Designing an antibody against a bacterial DUF2442 protein

A surface that mixes greasy side chains with charges of both signs is a tricky thing to bind. Covering it means displacing water, and polar groups that lose their water generally need new partners. That is the problem posed by our site on a bacterial DUF2442 domain-containing protein, which spans strands, loops and a short helical stretch.

The target sequence is: MSSRKSTPRTSSSAGTNTFTAEPRAAGIDFTDDTLILRLADGRRLLVPLDWLPRLKNASASDRSRYELIDGGEEIRWPTLDEDLSVPGLLGLPD

The starting binder is an antibody Fv, made of VH and VL: VH: QVQLVQSGAEVKKPGSSVKVSCKASGGSFNFADLNLSWVRQAPGQGLEWMGGIIPIVDTTNYAQKFQGRVTITADESTSTAYMELSSLRSEDTAVYYCARTTVFGSLDVWGQGTTVTVSS VL: DIQMTQSPSSVSTSVGDRVTITCRASQDVDRLVAWYQQKPGKAPKLLIYDADSLESGVPSRFSGSGSGTDFTLTISTLQPEDFATYYCQQGEKRPYTFGGGTKVDIK

Structure prediction before any mutation:
């Protein structure tokens, strides 16, 4: 039984290890019912606005006024007092 | 640095249709989440928004004036959007532009324009 | 549809002058107003978005202001390359709508 081993996060390990990319927002857009989140690594996440009541009920003007915080790890809407963790939206630890 | 390149000029008869293409290239982007608008400008006139599309959610919106005559589509495999205007009339003579739409509703990147002439 | 009433329709002016163009929306568009410059035979070019934000690469002599229904584009010291037609546009509600344009001509 192996005692305990932590595999370092490096690019040299193959198989089960990958370089862990921190998910970062690069931009957002909206439809009438969906937040479209573009990630810097090329992924897209579609989030139903029904899950985000402050954004769903906001004007187009308020939705447009977002800030990318910590290089895009967090999205903030100051006029709506709403903050979203990008790792949290992906189900990852913050 | 995204670039929008449109198809060439067209001469059409009244009652026919025209389909204008808008190919996105350059820069680092994913076509599917590009928010695209179509805007026209009749000779000597101002600008008129016709509609738009976001391909990843396949959502189109049309100005009421064009509802029923305009169809906006996208082909992700070629990074190309299309605008088709049917039942053409002489007043449809214009330059047709595609443009990228920001979250602010502003149009920050424009195609070069496509002249459509409807001649009876 | 939201009407955008732009004035004046034209202005004759000289290099170095201050030019002010106004735009009024028929209903509240908050700050979602953009300004464009267009030269003959060319596509419009975005100058200002979100009422007062300067687009990248646009000279600082261009500025925008306003919120709600009344908006202004100012060219502080007109340059020879600024003779063009200018349009406002609201982005609050589809269909997006444009002002009628202001032609800025040499006096």
């Amino acid at each position: 039984m192996s005692s305990r081993k932590s595999t370092p996060r490096t690019s040299s390990s193959a198989g089960t290890n990958t370089f862990t990319a921190e998910p970062r927002a690069a931009g957002i857009d909206f439809t009438d019912d969906t937040l479209i989140l573009r990630l810097a690594d090329g992924r897209r996440l579609l989030v139903p606005l029904d899950w985000l009541p402050r954004l769903k009920n906001a004007s187009a003007s308020d939705r447009s006024r977002y800030e990318l915080i910590d290089g895009g790890e967090e999205i903030r809407w100051p006029t709506l007092d709403e903050d979203l963790s990008v790792p949290g939206l992906l189900g990852l630890p913050d | 640095q995204v670039q929008l390149v449109q198809s060439g000029a067209e001469v059409k008869k009244p009652g026919s249709s025209v389909k204008v293409s808008c190919k996105a290239s350059g820069g680092s982007f994913n076509f599917a989440d590009l928010n695209l608008s179509w805007v026209r400008q009749a000779p000597g006139q101002g600008l008129e928004w016709m509609g738009g599309i976001i391909p990843i959610v396949d959502t189109t919106n049309y100005a009421q004036k064009f509802q029923g005559r305009v169809t906006i589509t996208a082909d992700e495999s070629t990074s190309t959007a299309y605008m088709e205007l049917s039942s053409l009339r002489s007043e449809d003579t214009a330059v047709y532009y595609c443009a990228r739409t920001t979250v602010f509703g502003s149009l920050d990147v424009w195609g070069q324009g496509t002249t459509v002439t409807v001649s009876s | 549809d939201i009407q955008m009433t732009q004035s004046p329709s034209s202005v004759s002016t000289s290099v170095g002058d201050r030019v002010t163009i106004t735009c009024r929306a028929s209903q509240d568009v908050d700050r979602l107003v953009a300004w464009y410059q267009q030269k003959p035979g060319k596509a419009p070019k975005l100058l200002i978005y979100d009422a007062d934000s300067l687009e990248s690469g646009v000279p600082s002599r261009f500025s925008g202001s306003g919120s709600g229904t009344d908006f202004t584009l100012t060219i502080s010291t007109l340059q020879p390359e600024d003779f063009a037609t200018y349009y406002c546009q609201q982005g609050e509600k589809r269909p997006y709508t444009f002002g009628g344009g202001t032609k800025v001509d040499i006096k």

Residues are numbered sequentially along each chain, not by an antibody scheme. Every structure and outcome here is computed, so treat the effects on binding as informed guesses, not measurements. A script picks each mutation and applies it to the working design, meaning the best one so far.

What does VH D33R do? Asp33, in the first VH binding loop, lies against the target's Arg38 and Arg44 and forms a salt bridge with the latter. The design comes out far behind in the prediction. The model cannot place the antibody with any confidence, probably because a positive charge now faces the target's arginines.

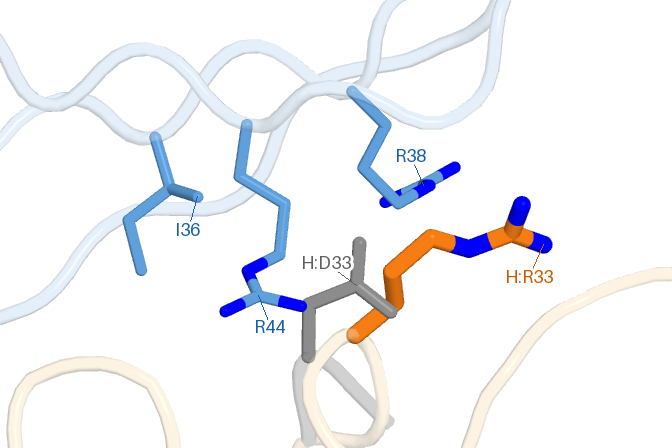
VH D33R near the target's Ile36, Arg38 and Arg44, with the old side chain in gray, the new one in orange and target residues in blue. Each close-up shows one of several predicted models, with close polar atoms joined by dashes; only those that persist from model to model count as bonds in the text.

How about VH D33S, which swaps the same arginine-facing aspartate for a small, neutral side chain? This design is also predicted to bind far worse, and again no reliable binding arrangement emerges. Serine brings no repulsion, so losing the aspartate appears to be damaging in itself.

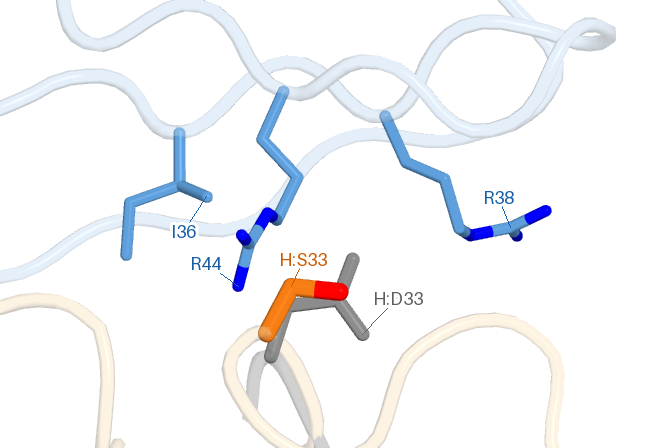
VH D33S with the target's Ile36, Arg38 and Arg44.

What happens with VH V103N? Val103, in the third VH loop, rests against the target's Phe30 and Ser64, and its backbone hydrogen-bonds to Ser64. The mutation comes out ahead in the prediction and joins the working design. Asn103 keeps that backbone bond and adds hydrogen bonds to the target's Asp29 and to the backbone of Ile28 and Phe30. An amide can both donate and accept, which likely suits this exposed stretch of strand and outweighs a lost contact between VH Val57 and the target's Ile36.

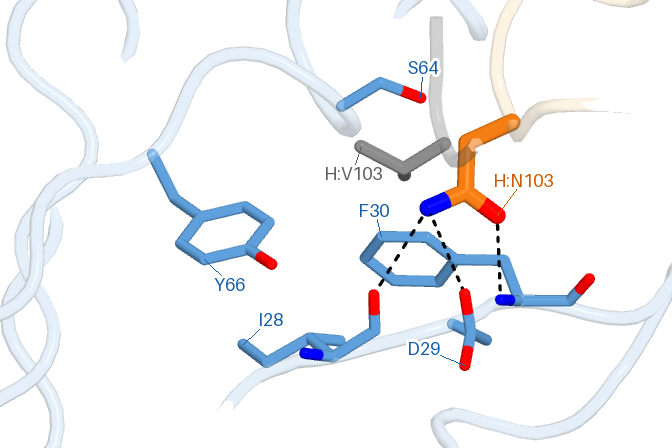
VH V103N with the target's Ile28, Asp29, Phe30, Ser64 and Tyr66.

Next, what of VH I54F? In the working design, Ile54 of the second VH loop only grazes the target's Thr31. Phenylalanine is predicted to bind better, so it is carried forward too. The ring lies across the target's Asp29, Thr31 and Ile36, while VH Val57 regains Ile36 and VH Asn103 settles against Asp29. The larger side chain seems to cover strand surface that isoleucine leaves open.

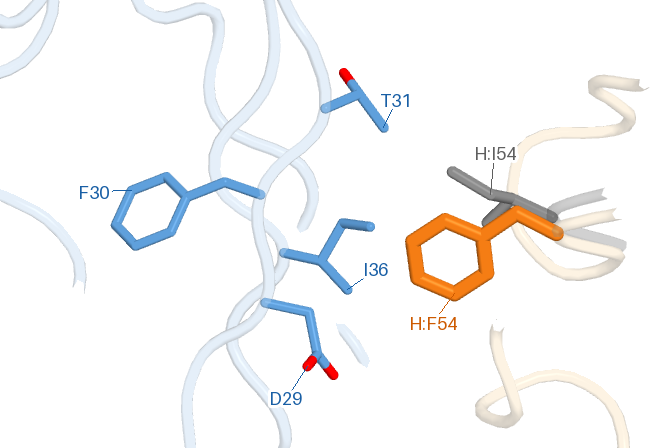
VH I54F with the target's Asp29, Phe30, Thr31 and Ile36.

How does VL R94S fare? Arg94, in the third VL loop, makes a salt bridge with the target's Asp32. The prediction puts this design behind. Serine finds no lasting partner and the antibody shifts: VH Asp33 trades its salt bridge with the target's Arg44 for one with Arg38, and VH Phe54 leaves Thr31 and Ile36. The Arg94 charge pair may help hold the whole antibody in register.

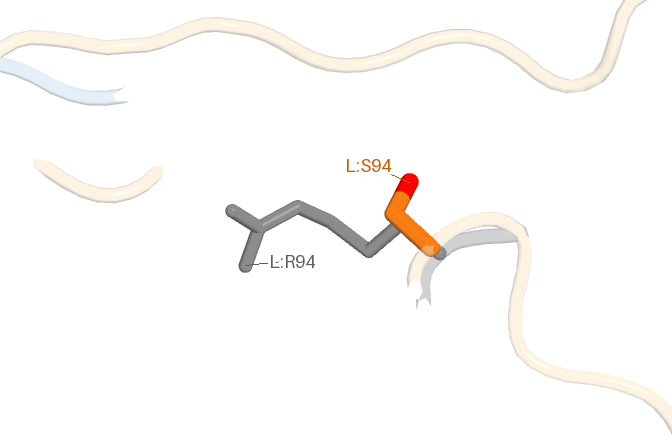
VL R94S, with the old binder overlaid on the new pose and no target residue near enough to draw.

What if VH D33G removes the side chain that touches the target's Arg38 and bridges to Arg44? Predicted binding is far worse. Glycine makes no consistent contact and the antibody moves, pulling VH Phe54 off the target's Thr31 and Ile36 and VH Ile56 off Arg44. New contacts elsewhere do not compensate. Arginine, serine and glycine all lack aspartate's negative charge, which is the simplest explanation for their shared result.

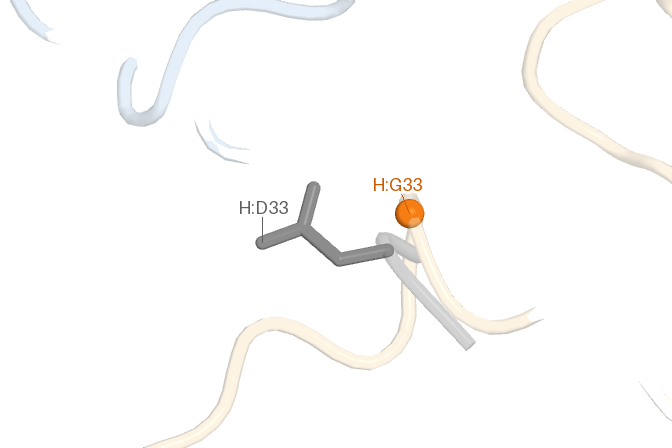
VH D33G, with the old binder overlaid on the new pose and no target residue within drawing range.

What does VH G105H bring? Gly105, in the third VH loop, has no regular contact with the target. Histidine comes out ahead in the prediction and becomes part of the working design. It merely brushes the target's Ala60, and VL Asp50 loses some close packing with the target's Arg65. These contacts do not explain the gain, though replacing a flexible glycine might steady the loop.

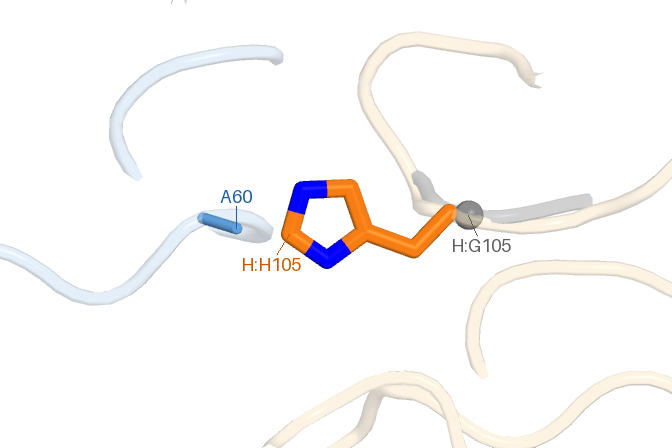
VH G105H with the target's Ala60.

Over in the second VL loop, what is the effect of VL D50T? Asp50 hydrogen-bonds to the target's Ser61 and forms a salt bridge with Arg65. The design falls far behind in the prediction. Threonine manages a hydrogen bond to Arg65, but the charge pair and the Ser61 bond are gone. A neutral hydroxyl is apparently a poor stand-in for a carboxylate that serves both partners.

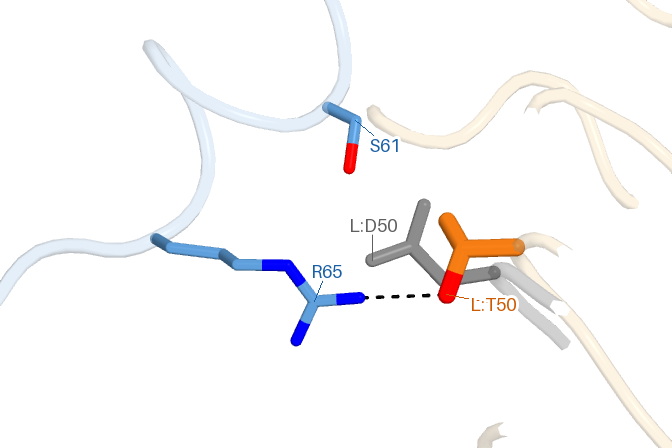
VL D50T with the target's Ser61 and Arg65.

Where does VL L32I land? Leu32, in the first VL loop, sits against Ala60 and Ser61 on the target's helix. The prediction is essentially level, so leucine stays. Isoleucine covers the same residues, and VL Asp50 nestles against Ser61. Size and greasiness are conserved, which presumably matters more here than where the side chain branches.

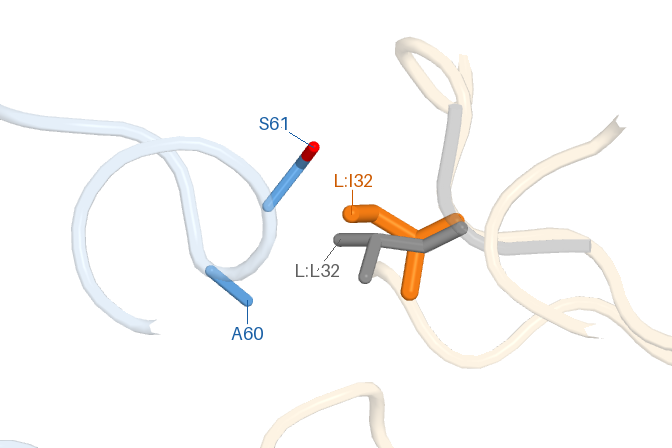
VL L32I with the target's Ala60 and Ser61.

And its neighbor, with VL R31L? Arg31 holds its positive charge close to that of the target's Arg65. Predicted binding is about the same, and the mutation is not kept. Leucine removes the like-charge pairing but makes only glancing contact with the target's Ser61. Perhaps the repulsion is mild to begin with, softened by surrounding water.

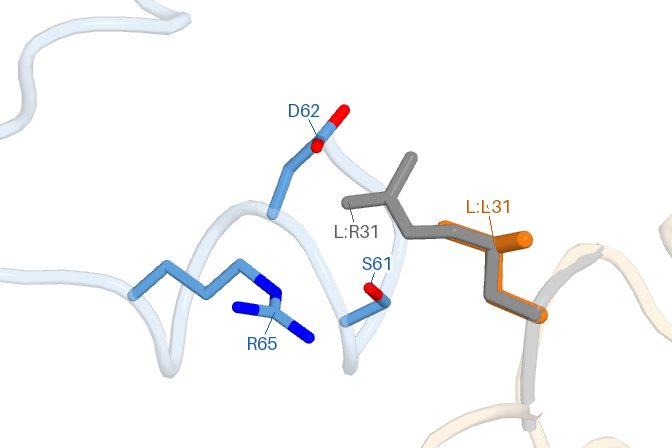
VL R31L with the target's Ser61, Asp62 and Arg65.

What follows from VL L32G, which strips away the leucine resting on the target's Ala60 and Ser61? This design is predicted to bind worse. Glycine keeps no hold on the target, although VL Asp30 now leans against the target's Ser59. Set beside the isoleucine result, this suggests that the helix benefits from a nonpolar side chain large enough to cover it.

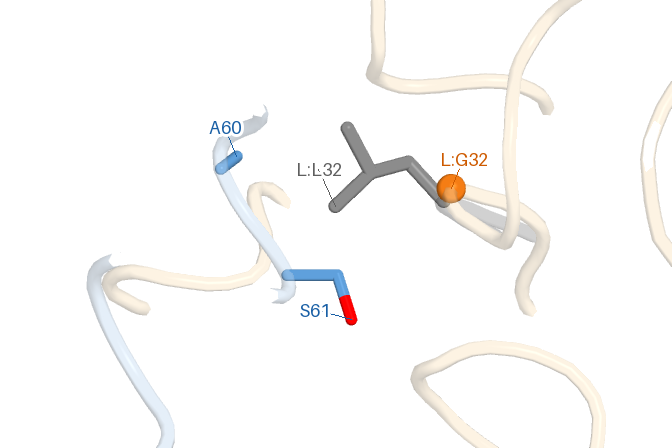
VL L32G with the target's Ala60 and Ser61.

Back in the third VH loop, how does VH F104I do? Phe104 lies against the target's Ser61, Ser64 and Arg65. Isoleucine comes out behind in the prediction. It only skims the target's Ala60, Ser61 and Ser64, and neighboring VH Asn103 loses its hydrogen bonds to Ile28, Asp29 and Phe30. The ring may therefore both cover the helix and position the loop against the strand.

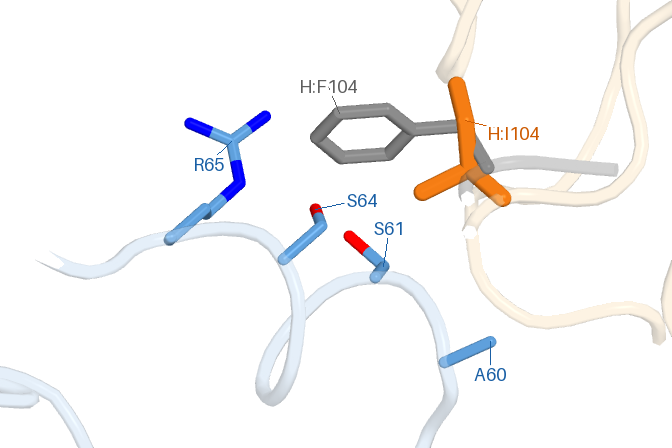
VH F104I with the target's Ala60, Ser61, Ser64 and Arg65.

What does VH F54Y make of the ring that spans the target's Asp29, Thr31 and Ile36? The prediction shows no real difference, and phenylalanine remains. Tyrosine keeps Thr31 and Ile36 but not Asp29, and its hydroxyl gains no hydrogen bond to the target. The aromatic ring common to both is probably what counts.

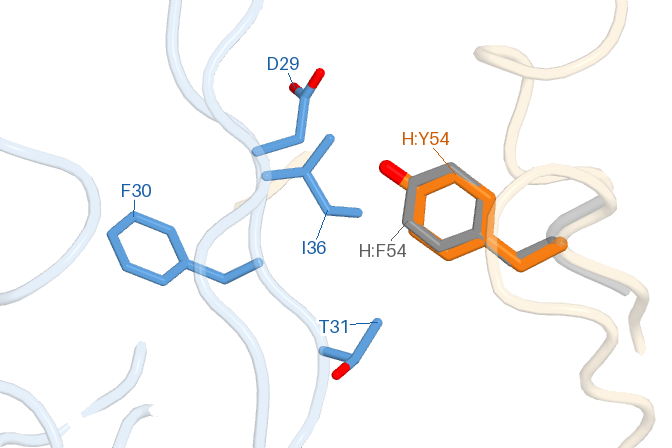
VH F54Y with the target's Asp29, Phe30, Thr31 and Ile36.

What about VL L32K, which puts a charge where leucine meets the target's Ala60 and Ser61? It is predicted to bind far worse, and the model reaches no trustworthy arrangement of the complex. With no contacts to go on, a plausible reading is that lysine is costly to bury at a spot that suits leucine and isoleucine, especially with the target's Arg65 in the neighborhood.

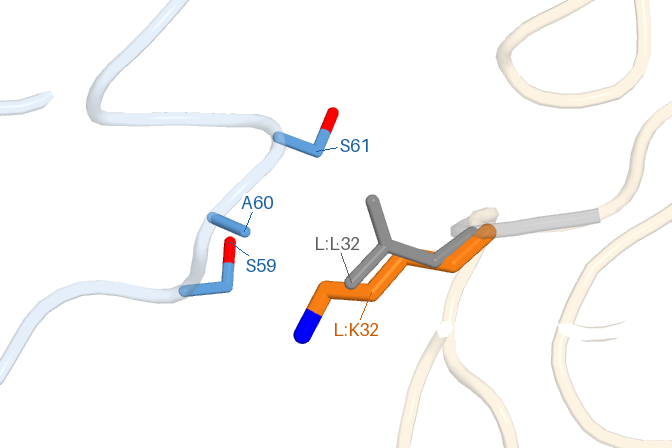
VL L32K with the target's Ser59, Ala60 and Ser61.

How does VH F104L compare with the phenylalanine lying along the target's Ser61, Ser64 and Arg65? It ends up far behind in the prediction. Leucine still meets both serines but misses Arg65. VH Asn103 loses its hydrogen bonds to the target's Asp29 and Phe30, and VL Ser53 loses its bond to Arg65. Neither aliphatic replacement seems able to support these surroundings as the flat ring does, though the contacts do not explain why leucine fares worse than isoleucine.

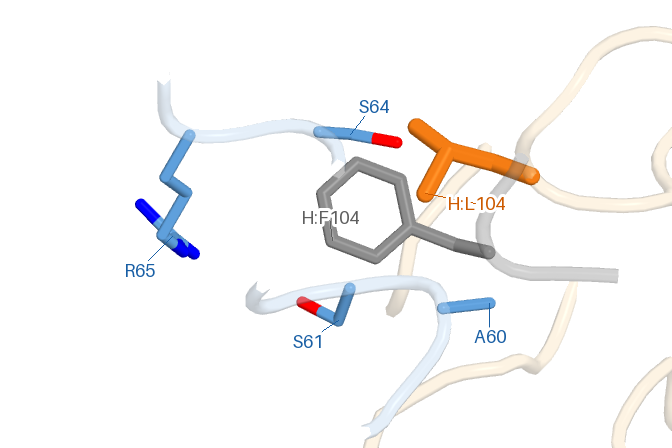
VH F104L with the target's Ala60, Ser61, Ser64 and Arg65.

The best design overall carries VH I54F/V103N/G105H, with VL unchanged. It is predicted to bind far better than the starting antibody, and its interface is modelled with confidence.

Its sequence is: VH: QVQLVQSGAEVKKPGSSVKVSCKASGGSFNFADLNLSWVRQAPGQGLEWMGGIFPIVDTTNYAQKFQGRVTITADESTSTAYMELSSLRSEDTAVYYCARTTNFHSLDVWGQGTTVTVSS VL: DIQMTQSPSSVSTSVGDRVTITCRASQDVDRLVAWYQQKPGKAPKLLIYDADSLESGVPSRFSGSGSGTDFTLTISTLQPEDFATYYCQQGEKRPYTFGGGTKVDIK

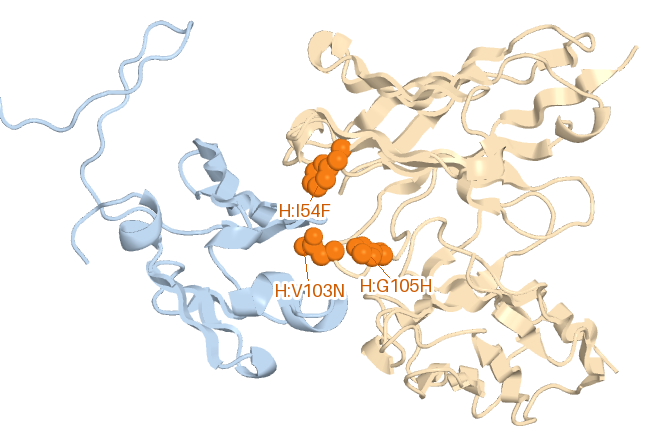
The final complex, with the target in pale blue, the binder in pale orange and side chains that differ from the start as orange spheres.

So what does this target want? The predictions favor matching its charges: aspartate at VH 33 for the target's Arg44, aspartate at VL 50 for Arg65 and Ser61, and arginine at VL 94 for Asp32. On the strands, they favor phenylalanine or tyrosine at VH 54 over Thr31 and Ile36, and asparagine at VH 103 to hydrogen-bond with Asp29 and the adjacent backbone. VH Ile56 and Val57 add nonpolar cover nearby, though neither is varied here.

On the helix, the predictions favor phenylalanine at VH 104 and leucine or isoleucine at VL 32. Histidine is preferred to glycine at VH 105 for unclear reasons, while VL 31 accepts arginine or leucine alike. The changes they disfavor are neutralizing any of those salt bridges, reversing the charge at VH 33, trading the VH 104 ring for an aliphatic side chain, and putting glycine or lysine at VL 32.